# Mutating a minibinder against a cyanobacterial c-type cytochrome

Our target was a c-type cytochrome from Cyanophyceae, possibly one domain of the full protein.

Target sequence: MVGVPDRALAINVPQGAELFNSNCARCHINGQNLILPDKNLQYDTLQTYQMNSVEAIAHQIRHGKNIMPAFGDQFSPEQLENIATYVLMNAQQGWNAVAQSPSP

Starting minibinder: DEDDDEPFTPEEIRKMREYVRHVVRFYRRLIRNASPEERRRLRFELIDQIFFIIRQVRRQRRRNRRNQ

In silico complex, binder last:
Amino acid sequence: MVGVPDRALAINVPQGAELFNSNCARCHINGQNLILPDKNLQYDTLQTYQMNSVEAIAHQIRHGKNIMPAFGDQFSPEQLENIATYVLMNAQQGWNAVAQSPSP
Amino acid sequence: DEDDDEPFTPEEIRKMREYVRHVVRFYRRLIRNASPEERRRLRFELIDQIFFIIRQVRRQRRRNRRNQ
Repeated sequence: MVGVPDRALAINVPQGAELFNSNCARCHINGQNLILPDKNLQYDTLQTYQMNSVEAIAHQIRHGKNIMPAFGDQFSPEQLENIATYVLMNAQQGWNAVAQSPSP
Repeated sequence: DEDDDEPFTPEEIRKMREYVRHVVRFYRRLIRNASPEERRRLRFELIDQIFFIIRQVRRQRRRNRRNQ
């Protein structure tokens, strides 16, 4: 592994994906926000709200915000980091890099 | 809690209508193109999202009262 700190090798992105799909995708599928569409998880939106880092995303998942519930009692710090990494990686790839899928 | 039995304020109702409108629009598109079996599942998910919205508006009401 080159160019990435060894700490990144401890991140479990597959677990992050599983936890996201089981707990977060109900509102955030494909990086959306079904309740507040302007507060979505697209990279540009994350950047605008200074949420484009694993630390910031994990903090928000832990504490919640407005209508988003807090998950700090449900997820360990490691699980929070794994979910946040999954979110950031997908945001950097555009969640749907092939196309902005049109609504069916 | 006893405070959760109070009628929603006009502002709370306005927020709930906005949130529900966005969720309904999303699910209507999915349901239109779904198989009969998936339509049933999607309708239950829509209903669950509406209850989630109501619960979170009530949760925010309790938080606001404790901070006042």

Every structure and binding outcome you will meet here was computed by a model, not measured.

## Round 1: Positions 33 and 59

We began by changing the binder's asparagine 33 to glutamine and arginine 59 to tryptophan. Predicted binding was essentially unchanged. The model could not place the starting design reliably on the target, and adding a large aromatic ring to the second helix did not settle matters. The starting design remained the baseline.

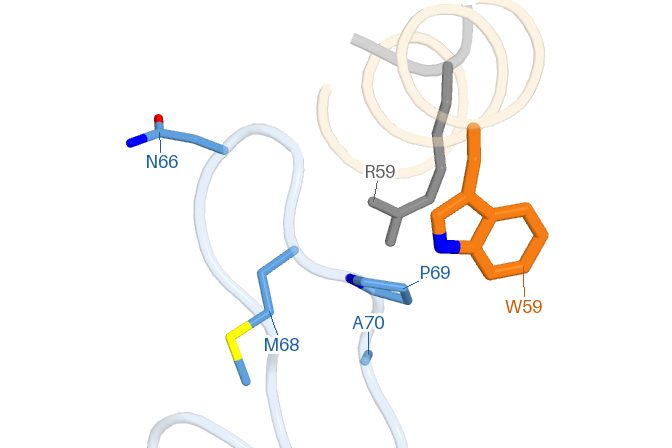
Arginine 59 to tryptophan is shown with target Asn66, Met68, Pro69 and Ala70, with the old side chain gray, the new one orange and target residues blue. In every panel, a dashed line is a polar contact in that particular model; the text follows the consensus of the predictions, so the two can differ.

## Round 2: Positions 26 and 60

Next, the binder's phenylalanine 26 went to tyrosine and glutamine 60 to aspartate. This design scored about level with the baseline in silico. It gained a hydroxyl on the first helix and a negative charge on the second, but its position on the target stayed uncertain. Neither mutation was kept.

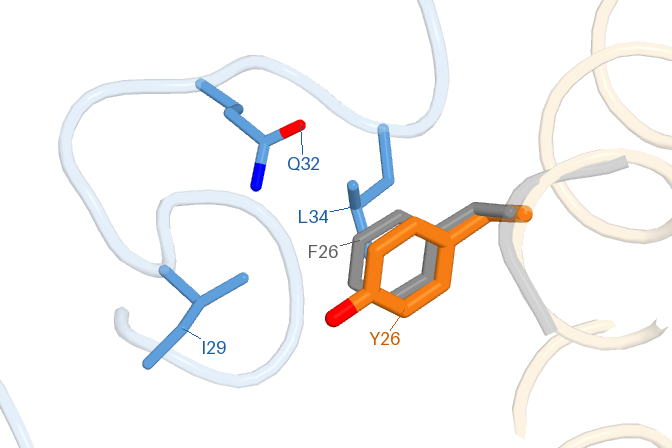
Phenylalanine 26 to tyrosine appears beside target Ile29, Gln32 and Leu34.

## Round 3: Positions 33 and 63

Here the binder mutations were asparagine 33 to valine and arginine 63 to serine. The prediction was again roughly a tie. We had no trustworthy contacts for the old residues, and neither new one touched the target consistently, which may be why so little happened. The baseline stood.

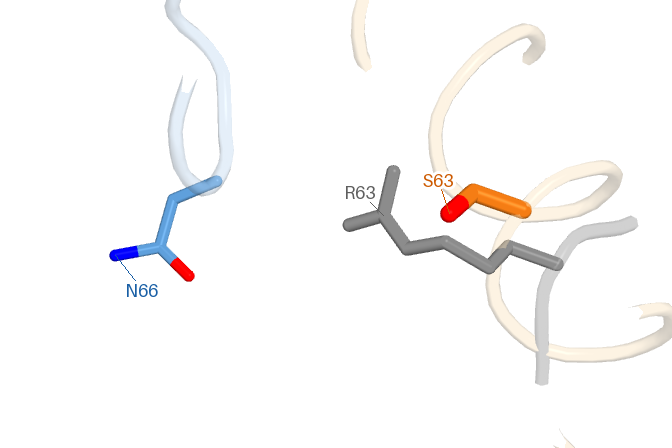
Arginine 63 to serine is drawn with target Asn66.

## Round 4: Positions 27 and 52

Now take the binder's tyrosine 27 to asparagine and phenylalanine 52 to leucine. That pair came out behind in the prediction and was dropped. Each helix lost an aromatic ring, and perhaps some useful packing surface with it. With both complexes uncertain, though, we could not point to a lost contact.

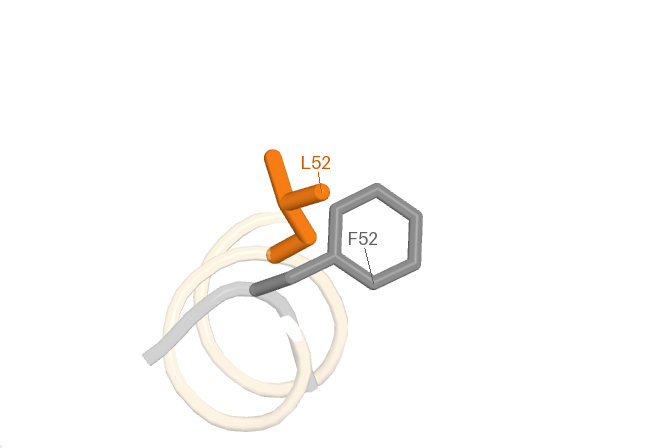
Phenylalanine 52 to leucine is shown with the old binder overlaid on the new pose and no target residue close enough to draw.

## Round 5: Positions 22 and 52

This round changed histidine 22 to valine and phenylalanine 52 to tryptophan on the binder. Predicted binding was reduced, so the baseline stayed. Notice that designs with a smaller and a larger residue at 52 had now both lost ground. Each carried a second mutation and lacked a dependable pose, so that was only a hint in favor of phenylalanine.

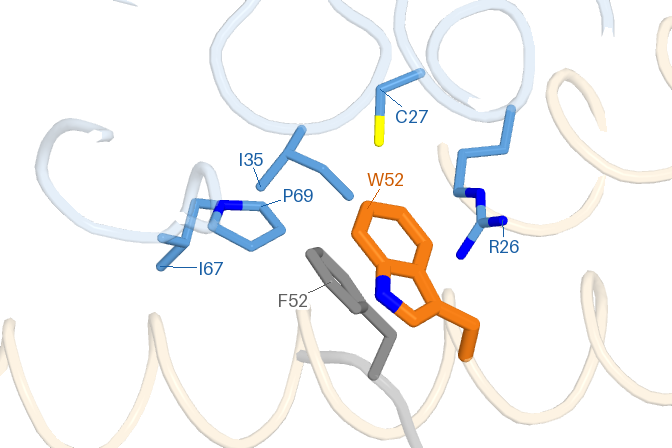
Phenylalanine 52 to tryptophan is pictured with target Arg26, Cys27, Ile35, Ile67 and Pro69.

## Round 6: Positions 30 and 48

The binder's leucine 30 became phenylalanine, and aspartate 48 became glutamate. The variant underperformed in silico and was set aside. Both swaps added bulk while preserving the general chemistry, one greasy and one acidic. The model still found no convincing placement, leaving us no contacts to explain the drop.

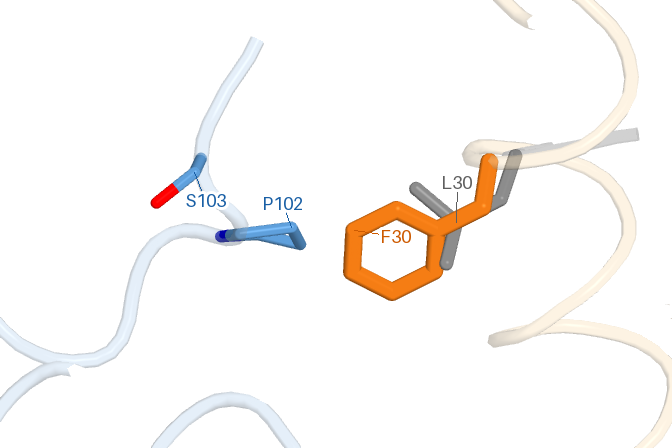
Leucine 30 to phenylalanine is shown with target Pro102 and Ser103, the old binder superimposed on the new pose.

## Round 7: Positions 23, 49 and 53

Then came the binder's valine 23 to leucine, glutamine 49 to tyrosine and isoleucine 53 to tryptophan. Together they scored below the baseline in the prediction and were discarded. All three side chains grew, so you might suspect crowding, but the docking was too uncertain to show it.

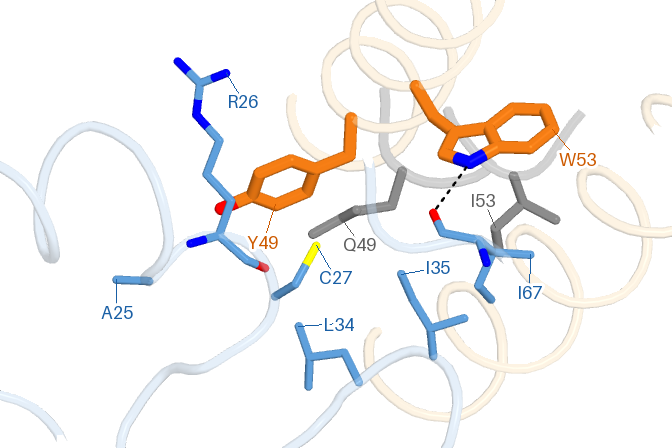
Glutamine 49 to tyrosine and isoleucine 53 to tryptophan appear with target residues including Arg26, Cys27, Ile35 and Ile67.

## Round 8: Positions 29, 56 and 63

We turned to the binder's arginine 29 to histidine, glutamine 56 to isoleucine and arginine 63 to alanine. Predicted binding was reduced, and the baseline held. The design gave up positive charge and exchanged a polar amide for a branched hydrocarbon. Without a settled complex, we could not say which change mattered.

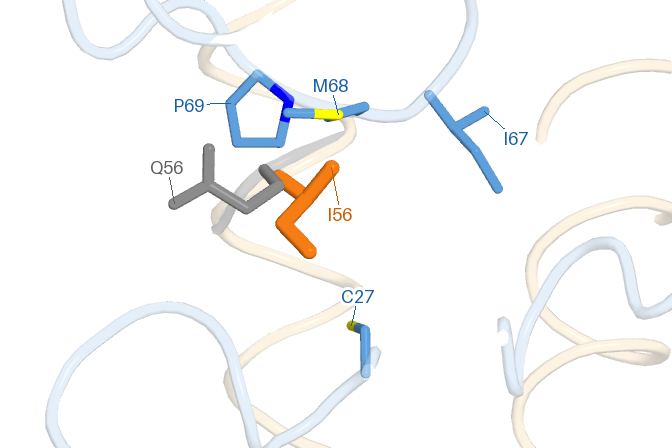
Glutamine 56 to isoleucine is drawn with target Cys27, Ile67, Met68 and Pro69, the old binder laid over the new pose.

## Round 9: Positions 19, 52 and 60

In this binder, tyrosine 19 went to glutamine, phenylalanine 52 to leucine and glutamine 60 to alanine. It came out behind in the prediction and was not retained. As in round 4, aromatic rings were removed from both helices, possibly costing packing surface. The unresolved pose kept that a guess.

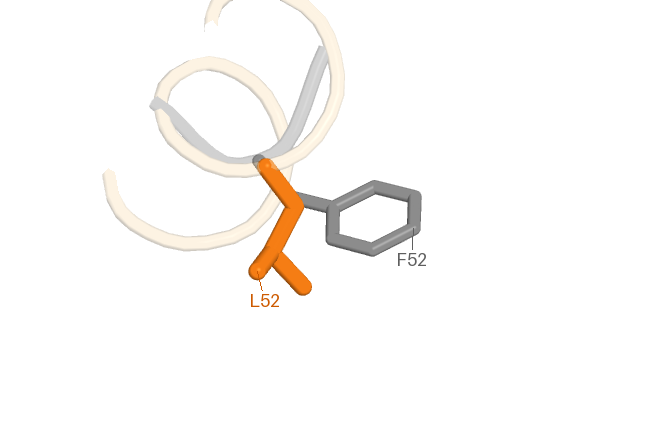
Phenylalanine 52 to leucine is seen with the old binder overlaid on the new pose and no target residue within drawing range.

## Round 10: Positions 26 and 48

Consider next the binder's phenylalanine 26 to isoleucine with aspartate 48 to asparagine. The baseline outperformed this variant in silico and stayed in place. One mutation removed a ring and the other a negative charge, but neither design docked reliably enough for contacts to explain the difference.

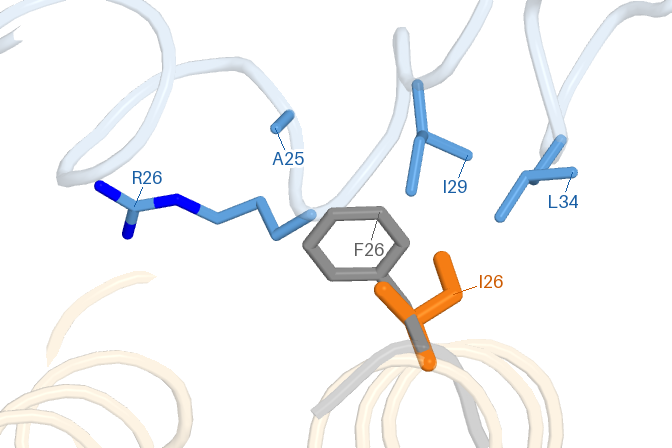
Phenylalanine 26 to isoleucine is shown with target Ala25, Arg26, Ile29 and Leu34, the old binder superimposed on the new pose.

## Round 11: Positions 22 and 26

This time the binder's histidine 22 became asparagine and phenylalanine 26 became tyrosine. Predicted binding was improved, and this became the new baseline.

Where the old pose had been uncertain, we now had contacts to read. Binder Asn22 hydrogen-bonded to the backbone of target Ile35 and rested against target Pro37. One helical turn along, binder Tyr26 lay against target Leu34. A loop often leaves backbone groups exposed, and a short amide suits them well. Remember that tyrosine 26 brought no gain in round 2. That points toward Asn22, or the combination, although neither mutation was tested alone.

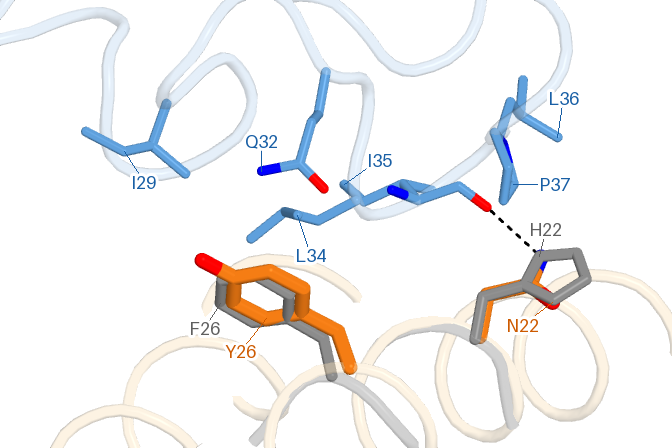
Histidine 22 to asparagine and phenylalanine 26 to tyrosine appear with target residues including Leu34, Ile35, Leu36 and Pro37.

## Round 12: Positions 38, 49 and 60

On the binder's second helix, glutamate 38 went to glutamine, glutamine 49 to methionine and glutamine 60 to methionine. The design came out ahead in the prediction, and all three were carried forward.

Binder Gln49 had hydrogen-bonded to the backbone of target Arg26. Met49 gave up that bond and nestled against target Arg26, Cys27 and Ile35. At binder position 60, glutamine had touched target Asn66, while methionine reached Ile67 as well. Position 38 made no lasting contact either way. Flexible, nonpolar side chains plausibly suited these partly greasy patches, though we could not divide the credit.

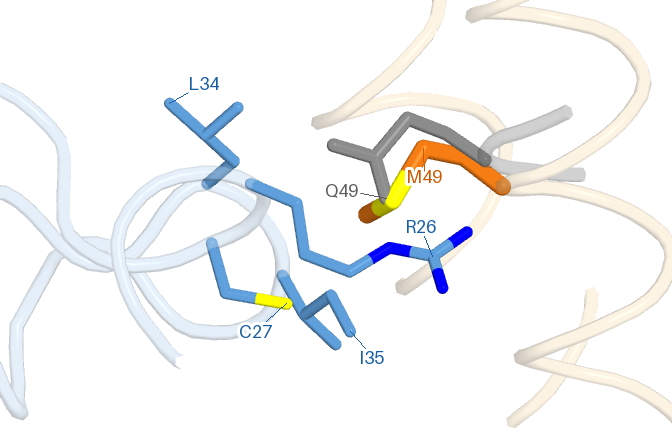
Glutamine 49 to methionine is pictured with target Arg26, Cys27, Leu34 and Ile35.

## Round 13: Positions 48, 52 and 56

Staying on that helix, we had aspartate 48 to glutamate, phenylalanine 52 to leucine and glutamine 56 to lysine. Predicted binding was sharply reduced, and we kept the baseline.

Binder Asp48 had only grazed target Arg26, but binder Phe52 had sat against target Ile35 and Pro69, and binder Gln56 against target Ile67. After the mutations, the model could no longer place the binder with confidence. Losing a broad ring and putting a charge near a hydrophobic residue could both have hurt.

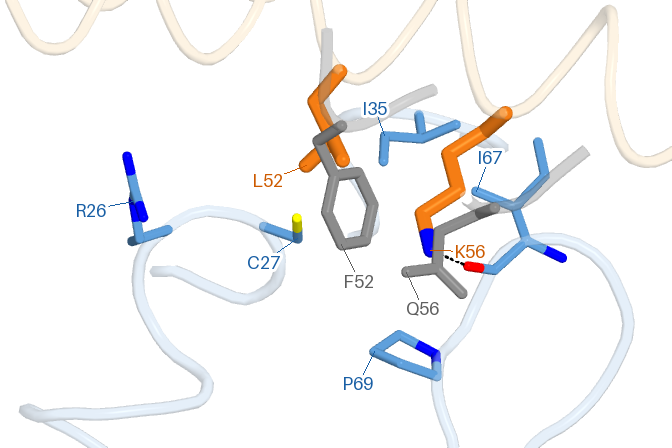
Phenylalanine 52 to leucine and glutamine 56 to lysine are drawn with target Arg26, Cys27, Ile35, Ile67 and Pro69.

## Round 14: Positions 2, 47 and 59

Next were the binder's glutamate 2 to proline, isoleucine 47 to valine and arginine 59 to glutamate. This variant outperformed the baseline in silico and replaced it. Position 2 lay in the N-terminal loop and the others on the second helix, and none held a consistent target contact before or after. The contacts did not explain this gain.

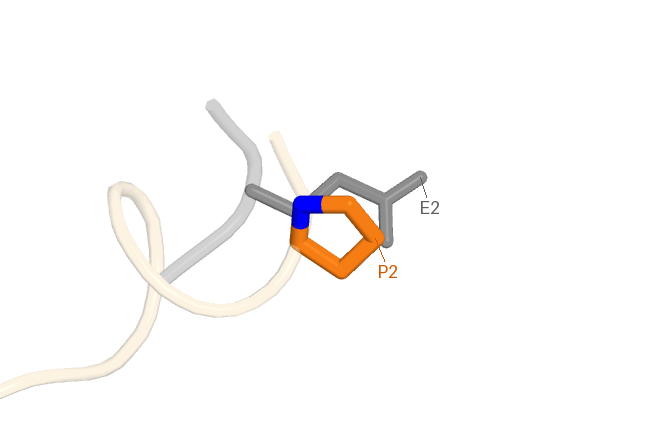
Glutamate 2 to proline is shown with no target residue near enough to include.

## Round 15: Positions 1 and 33

The binder's aspartate 1 then became serine, and asparagine 33 became arginine. The result scored above the baseline in the prediction, so both were adopted. Again, neither position engaged the target steadily in either design. Both mutations shifted the charge in the positive direction, but any link to the gain was speculative.

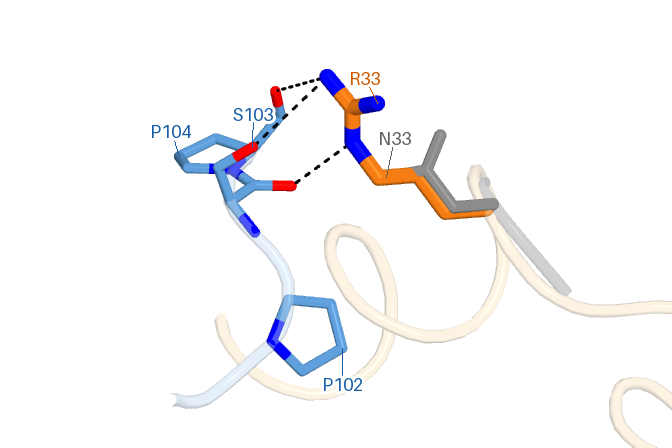
Asparagine 33 to arginine appears with target Pro102, Ser103 and Pro104, the old binder laid over the new pose.

## Round 16: Positions 33 and 60

Now the binder's arginine 33 went to serine and methionine 60 to tryptophan. The pair underperformed in silico and was dropped.

Binder Met60 had touched target Asn66 and Ile67, whereas Trp60 kept only Asn66. Binder Ile53 picked up a contact with target Ile67, yet the design still lost ground. Perhaps the rigid ring fitted this loop less well than methionine. Position 33 stayed out of steady contact, but losing its arginine may also have mattered.

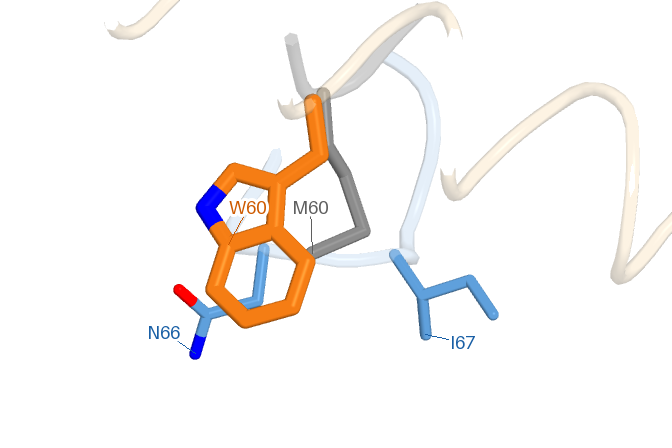
Methionine 60 to tryptophan is shown beside target Asn66 and Ile67.

## Round 17: Positions 15 and 32

On the binder's first helix, lysine 15 became leucine and arginine 32 became alanine. Predicted binding was about the same, and the baseline was retained. Neither position had a persistent target contact before or after. Removing positive charges here made little difference, so net charge alone was an unlikely guide.

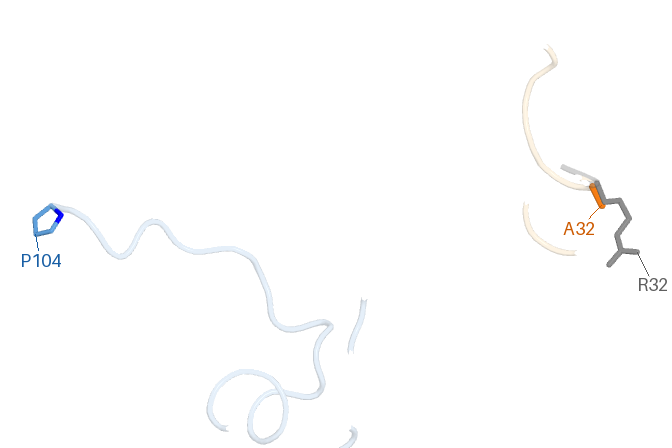
Arginine 32 to alanine is drawn with target Pro104.

## Round 18: Positions 23, 48 and 60

Here the binder's valine 23 went to methionine, aspartate 48 to tryptophan and methionine 60 to phenylalanine. The design came out far behind in the prediction and was discarded.

Binder Met23 touched target Leu34 and Ile35, just as valine had. Binder Trp48 leaned on target Arg26, which aspartate had merely brushed. But look at what went missing. Binder Phe60 lost target Ile67, as tryptophan had in round 16. Binder Met49 lost target Cys27, and binder Phe52 lost target Arg26. The added bulk may have displaced neighbors that already fitted.

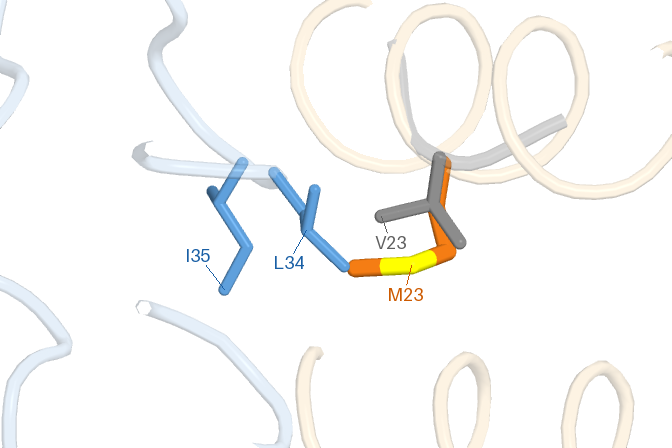
Valine 23 to methionine is pictured with target Leu34 and Ile35.

## What this target wanted

The best design was the one from round 15, which combined the mutations of rounds 11, 12, 14 and 15. It scored far above the start in silico, with a confidently predicted interface.

Final sequence: SPDDDEPFTPEEIRKMREYVRNVVRYYRRLIRRASPEQRRRLRFELVDMIFFIIRQVREMRRRNRRNQ

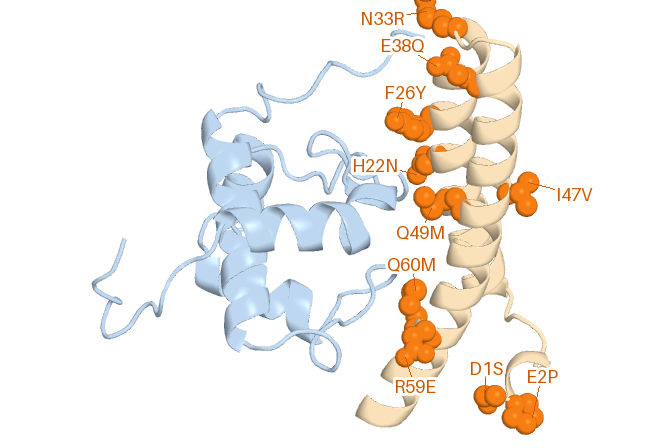
The whole final complex shows the target in pale blue and the binder in pale orange, with side chains that differ from the start as orange spheres.

So what should you take away? The predictions favored two helices covering a largely hydrophobic site, with target Ile35 and Ile67 approached by both.

On the binder's first helix, they favored aromatic Tyr19 against target Ile35, Leu36 and Ile67, and compact Val23 against target Leu34 and Ile35. Asn22 supplied a short amide for the backbone of target Ile35, and Tyr26 a ring for target Leu34.

On the second helix, they favored flexible methionines at 49, against target Arg26 and Cys27, and at 60, against target Asn66 and Ile67. Between them, the ring of Phe52 spanned target Arg26, Ile35 and Pro69, branched Ile53 met target Ile35, and neutral Gln56 lay along target Ile67 and Pro69.

As for what to avoid, every design that replaced binder Phe52, Asp48 or Gln56, enlarged Val23, or put an aromatic ring at 60 came out behind in the prediction. Those mutations always had company, and some gains arose away from the interface, so treat these as leanings. Overall, the predictions favored a backbone hydrogen bond amid snug nonpolar packing, without extra bulk.